The starting design was a 64-residue minibinder that laid two helices against a DNA-binding response regulator from Pseudoalteromonas.

Target sequence: MQTTAIKVHLVDDQHLVRAGLASLLALDKRIQVSGESVDGQAFLECYQQGNVDADVILLDVRMPRLDGIGVLQALAKYHAPPCLILTTFNDSDILFRAIEHNAKGFMLKDASLEELVAGIIALSQGGSVLQQALKEAVMAKQRSVVTPQVQGLTAREQQILQLICAGYANKEIAAKLHKAPGTIRNAVSTILAKLEVRDRTQATIKAIELGLYCAANTPSD

Starting binder: SPRKRRIARILAAALKKLLARMVQLIEDFANGKDDLTADEVIDQVEQFVGLMRQLVLSLKRKLQ

Backbone model:
Amino acid sequence: MQTTAIKVHLVDDQHLVRAGLASLLALDKRIQVSGESVDGQAFLECYQQGNVDADVILLDVRMPRLDGIGVLQALAKYHAPPCLILTTFNDSDILFRAIEHNAKGFMLKDASLEELVAGIIALSQGGSVLQQALKEAVMAKQRSVVTPQVQGLTAREQQILQLICAGYANKEIAAKLHKAPGTIRNAVSTILAKLEVRDRTQATIKAIELGLYCAANTPSD
Amino acid sequence: SPRKRRIARILAAALKKLLARMVQLIEDFANGKDDLTADEVIDQVEQFVGLMRQLVLSLKRKLQ
């Protein structure tokens, strides 16, 4: 069966780490490392010259001069390949910023080869890989510090936020709370505005970061 | 087995190159040839060790 390898461009300023990652990916014939950049600035210059031939960009976060978030921002004005953000730490601030700038994936560098390849394949097909990053961010928050904060949410809004974070749709929330769906829709809009987020995914991430939701008590399916 | 010997040869070639790069990184730091701090060198080595662990685990799966 003829299959074309998914072309991946690596962007990481740590030469040893980049070489290790390239060697790891070379173990799977479905992936071809088609290019490398020594930092975000070098990557953008290469991209603007038309010299990036990739289906997916693997993008480190912390780099001198132009970090991974800065690369995402600069790519916003192009029809660029999807970016998979790689990081060494469960940092929900980085996750929030990556989502705000249209990252399609977010993974830890200690992911297995199988997980990394699955994420690359998903992004190459127009998907996203953010669910595992959300789970990892929740686990790190629970180990760090519980930081209760008041965001001006009423008790009912806090209750609805818990159900949003647990993954319930507005219709399900309406049924659970014995409210009309329109009432829940309006409350969700108010909650998003008060949290200063654009959608439910961002609301969940922000609630976890602020200590308004503890995912340790929410079993995975 | 001939297949297992080929996999071992591929691993050995990859590790040889990667270990040489790690040694060069440490030597460059020791000789003052870059702007990295000790913590930055250690961080890079730790990340590298994690990647090599994943490389070995992946090869172990292939050898079954």

The binder's second helix supplied most of the interface. Its F48, L51 and L55 followed a largely nonpolar helical surface running from target L16 to L27, while its D43, Q44 and Q47 made hydrogen bonds at the end near target Q14. The binder's first helix added contacts through L18, R21 and M22. However plausible, the structures and binding effects described here are computed predictions, not measurements.

The first candidate changed F to H at position 48, in the second helix, and was predicted to weaken binding. The phenylalanine had rested against target L16, whereas the histidine variant could not be placed reliably. A smaller, more polar ring probably suited that leucine less well.

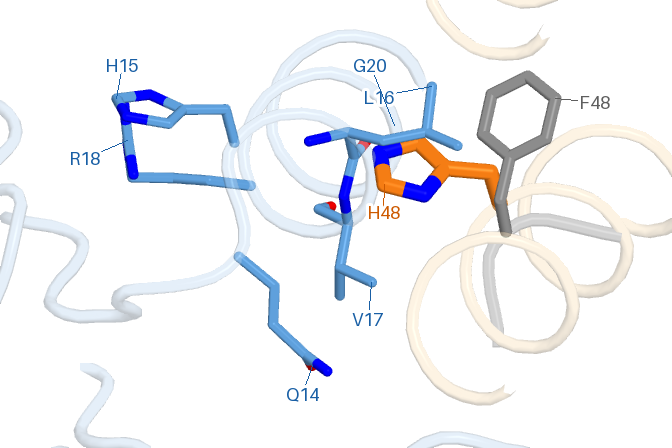
F to H at position 48, overlaid on the earlier pose, with the old side chain gray, the new one orange and target residues, including L16 and G20, blue. Each close-up shows one of several predicted models, with close polar atoms joined by dashes; a bond that most other predictions lack is treated as absent in the text.

Changing M to Q at position 22, in the first helix, gave a predicted loss. Methionine had also touched target L16, and no dependable pose emerged with glutamine. The two are similar in length, so the likely cost was placing an amide against a nonpolar surface.

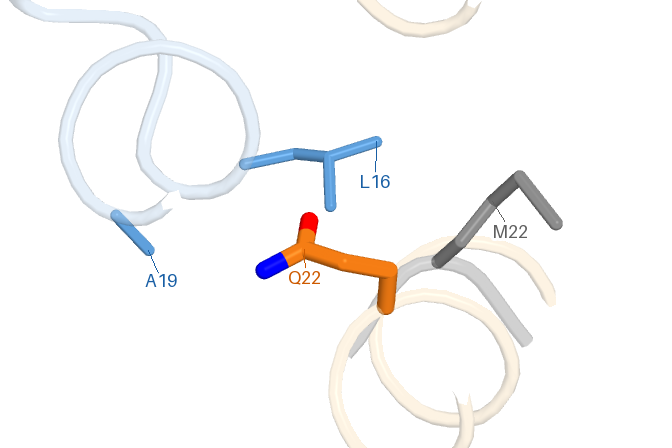
M to Q at position 22, overlaid on the earlier pose beside target L16 and A19.

With L to F at position 25, computed binding went up. This first-helix leucine had only grazed target L16, but the larger ring packed against it, plausibly filling spare room. Binder L18 also shifted from target A19 to S23, and binder K62 stopped packing against target L27. This candidate became the working design.

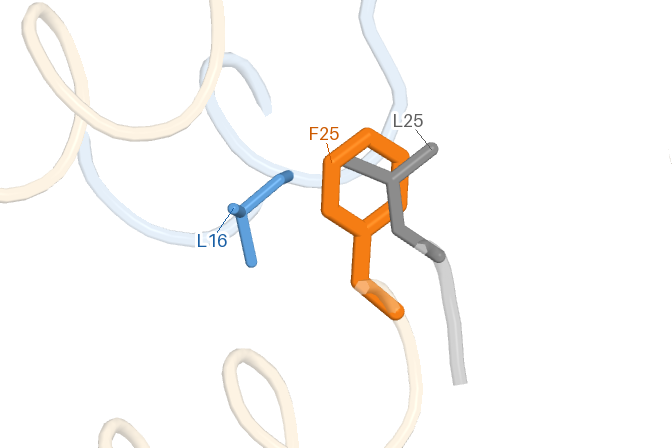
L to F at position 25, beside target L16.

On that background, F to H at position 48 was predicted to be strongly deleterious. Phenylalanine had covered target L16 and G20, and without it the binder's placement was uncertain. Glycine has no side chain, so it leaves a shallow hollow that a broad nonpolar ring may fill well.

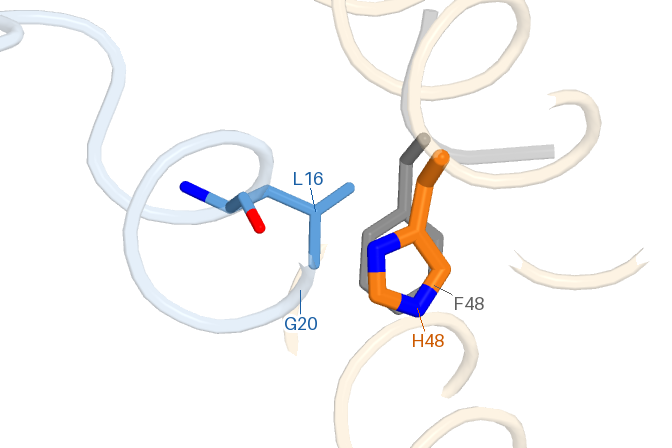
F to H at position 48, with target L16 and G20.

The change from F to I at position 48 brought a large predicted loss. No reliable pose showed what replaced the contacts with target L16 and G20. Hydrophobicity alone was apparently not enough: branched isoleucine lacks the reach and flat face of phenylalanine.

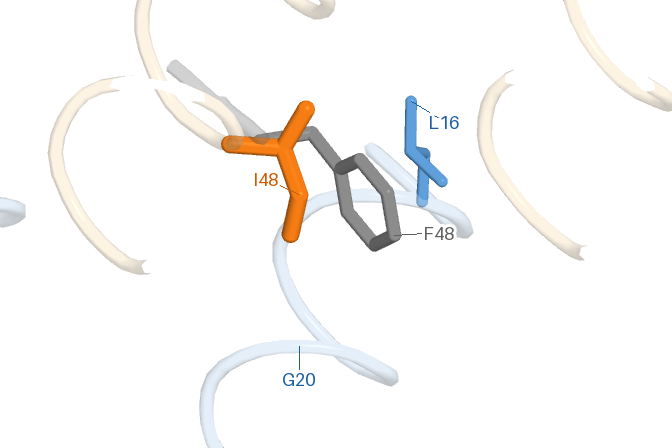
F to I at position 48, with target L16 and G20.

Computed binding fell sharply with L to A at position 51. From the second helix, leucine had nestled among target V17, G20 and L21. The alanine variant had no convincing placement, and its methyl group presumably left the middle of the interface underfilled.

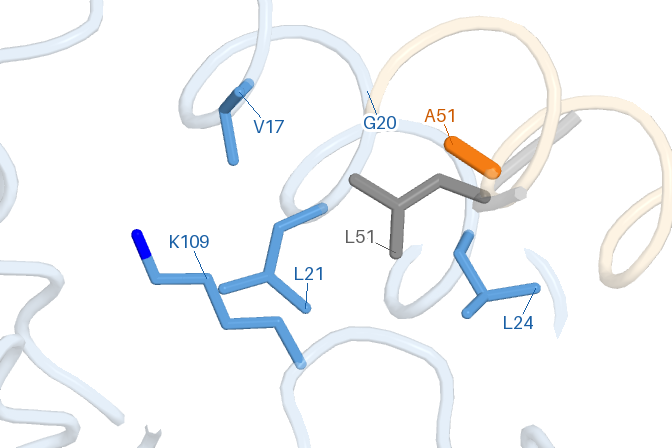
L to A at position 51, overlaid on the earlier pose near target V17, G20 and L21.

A candidate carrying Q to R at position 54 was predicted to diminish binding. This second-helix glutamine had fitted against target L24, A111 and S112 and hydrogen-bonded to the backbone of D110. Arginine instead leaned on target D110 and bonded to the backbone of A111, while binder Q47 lost its hydrogen bond to target K109. Bringing a positive charge near an aspartate seemingly did not repay the lost fit.

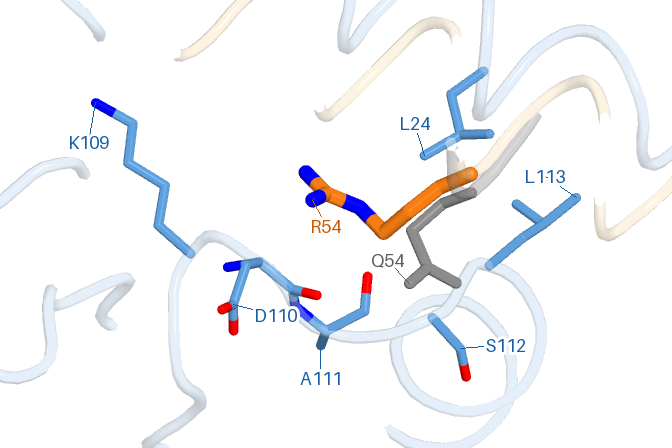
Q to R at position 54, with target L24 and the stretch from K109 to L113.

Changing L to M at position 18 was predicted to boost binding greatly. Both side chains reached from the first helix to target S23. Elsewhere, binder S58 gained a hydrogen bond to target E114, and binder Q47 lost its bond to target K109. Flexible, unbranched methionine may have let the helices settle better, though the contacts do not explain so large an effect. M18 joined F25 in the working design.

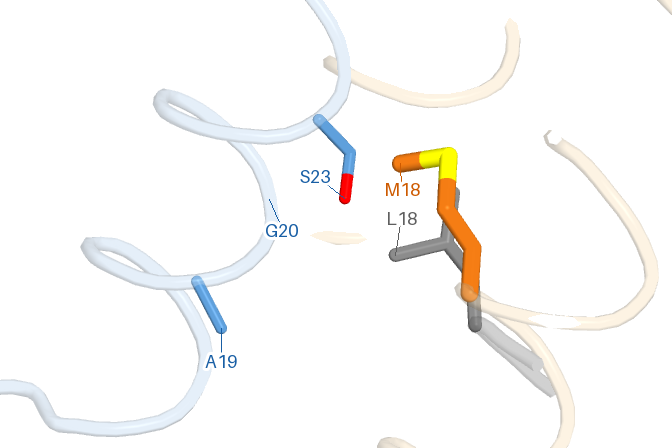
L to M at position 18, near target A19, G20 and S23.

With M18 present, F to H at position 48 was predicted to weaken binding. Histidine touched target L16 and hydrogen-bonded to its backbone, but no longer covered G20. Binder R21 also gained a hydrogen bond to target S23. The added polar contacts appeared to be worth less than the phenylalanine's packing.

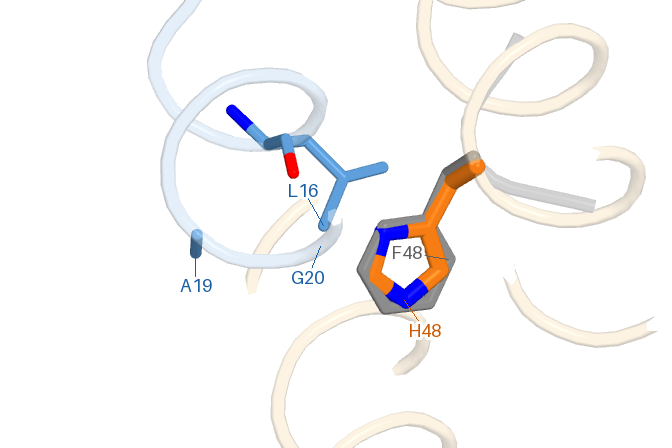
F to H at position 48, near target L16, A19 and G20.

Pairing R to D at position 21 with F to H at position 48 was predicted to be roughly neutral. Arginine had lain against target A19, whereas aspartate only skimmed L16, A19 and S23. Histidine again touched target L16 and bonded to its backbone. Since H48 alone had been a predicted loss, D21 seemed to compensate, for reasons the contacts do not reveal. Neither change was kept.

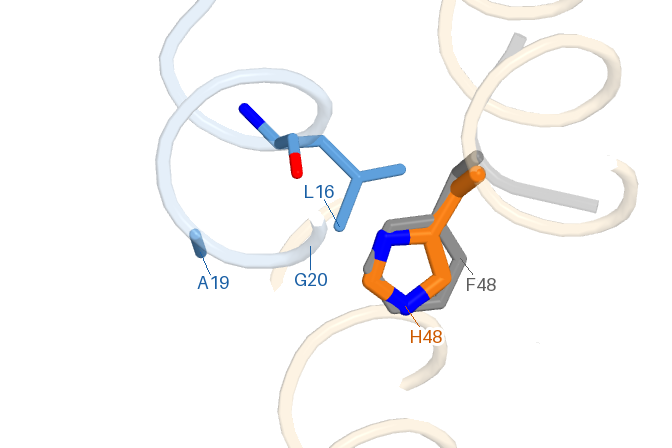
F to H at position 48 in the paired candidate, near target L16, A19 and G20.

Computed binding went down with M to Q at position 18. Glutamine replaced packing against target S23 with a hydrogen bond. Binder R21 and Q47 gained bonds to target S23 and K109, respectively, and binder M52 met target G20. However, binder Q44 stopped packing against target L16, and binder S58 lost its bond to target E114. Polar groups must shed water to pair up, which may be why the new bonds fell short.

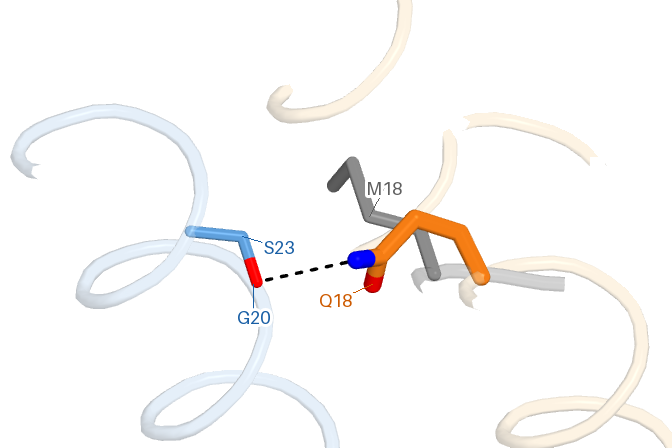
M to Q at position 18, beside target G20 and S23.

Together, Q to M at position 54 and L to F at position 55 were predicted to weaken binding severely. Methionine kept only the contact with target L24, giving up glutamine's hold on the loop from D110 to S112. Phenylalanine met target L24 and L27, as leucine had. Binder M18 and S58 also lost their contacts with target S23 and E114, respectively. The lost backbone bond, crowding by the ring, or both could have been responsible.

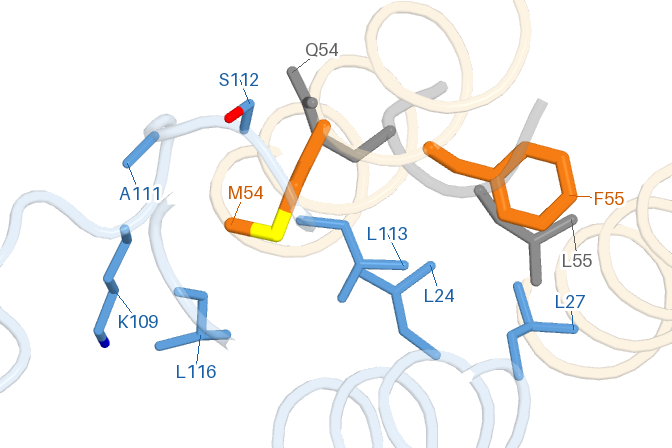
Q to M at position 54 and L to F at position 55, near target L24, L27, A111 and S112.

The change from D to T at position 34 left computed binding about level. Neither residue made lasting contact with the target from this binder loop. Although binder Q47 regained its hydrogen bond to target K109, the working design stayed as it was.

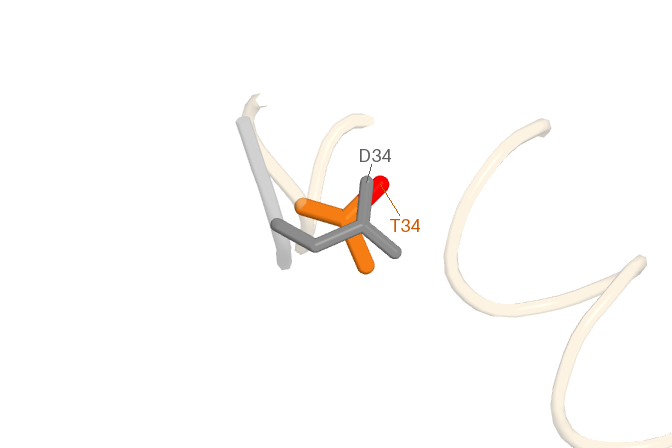
D to T at position 34, with no target residue near enough to draw.

Combining L to Y at position 11 with L to A at position 55 was predicted to be beneficial. In the first helix, tyrosine reached target L27, whereas leucine had made no consistent contact. In the second, alanine withdrew almost entirely from target L24 and L27. The smaller residue may have made room for the ring, but neither change was tested alone. Both entered the working design.

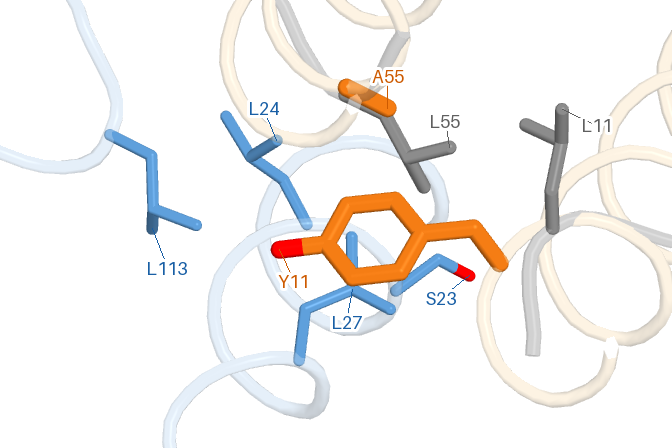
L to Y at position 11 and L to A at position 55, near target S23, L24, L27 and L113.

A predicted loss followed from Y to M at position 11. Methionine still touched target L27, and binder M22 picked up a contact with target L16. A slender chain probably covered L27 less well than a broad ring.

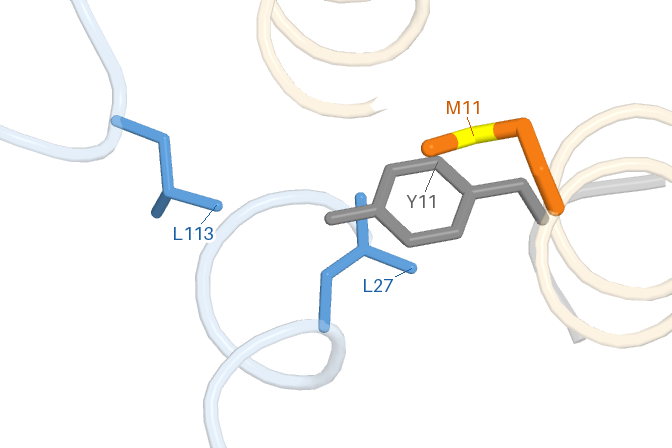
Y to M at position 11, with target L27 and L113.

The candidate with Y to F at position 11 and R to K at position 21 was predicted to be about neutral. Phenylalanine preserved the packing against target L27, suggesting that the tyrosine hydroxyl was dispensable. Lysine only brushed target A19, where arginine had rested, and binder R61 stopped packing against target E114. The pair was not carried forward.

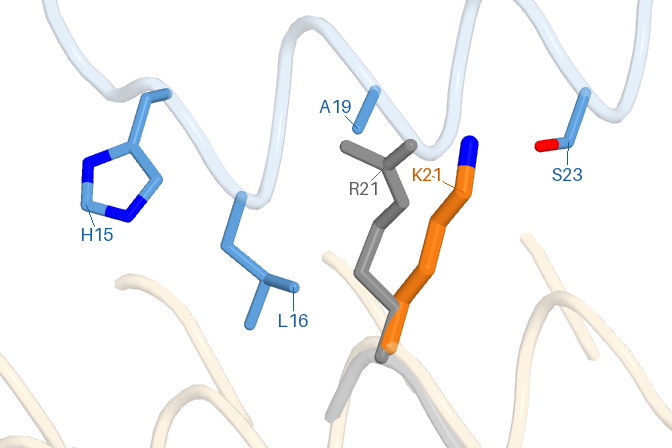
R to K at position 21, near target H15, L16, A19 and S23.

Computed binding hardly moved with I to V at position 10. Both first-helix residues only grazed target L27, so one carbon fewer presumably mattered little. Binder R61 again lost its packing against target E114, and isoleucine was retained.

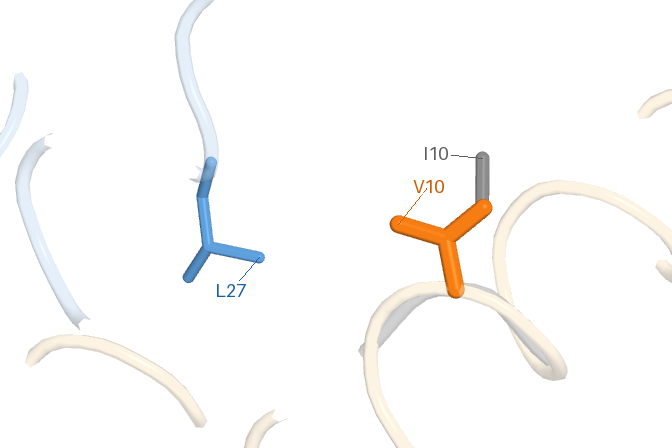
I to V at position 10, beside target L27.

The best design overall carried L to Y at position 11, L to M at position 18, L to F at position 25 and L to A at position 55. It was predicted to bind far more strongly than the start, with a confidently modelled interface.

Final binder: SPRKRRIARIYAAALKKMLARMVQFIEDFANGKDDLTADEVIDQVEQFVGLMRQAVLSLKRKLQ

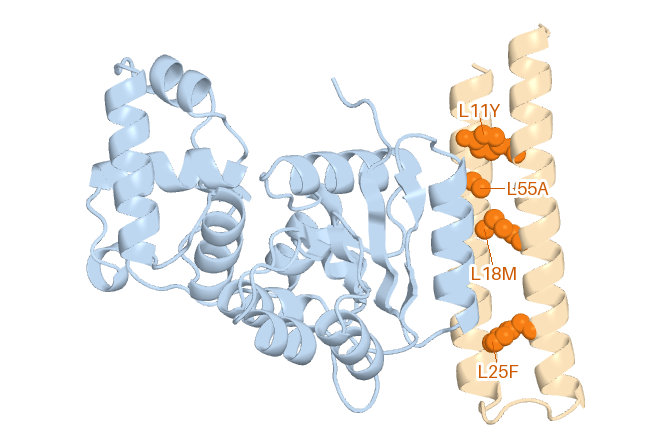
The whole final complex, with the target pale blue, the binder pale orange and the side chains that differ from the start as orange spheres.

Against this target, the predictions favor a nonpolar core of binder F48 over target L16 and G20, and binder L51 among target V17, G20 and L21. From the first helix, they favor phenylalanine at 25 against target L16, methionine at 18 against target S23, and an aromatic ring at 11 against target L27, paired with a small residue at 55. Polar binder residues flank that core: D43, Q44 and Q47 near target Q14, Q54 on the backbone of target D110, and S58 and R61 beside target E114. The predictions argue against shrinking position 51, glutamine at 18 or 22, arginine at 54, and methionine at 54 combined with phenylalanine at 55. At position 48 they disfavor isoleucine and histidine, the latter breaking even only alongside aspartate at 21.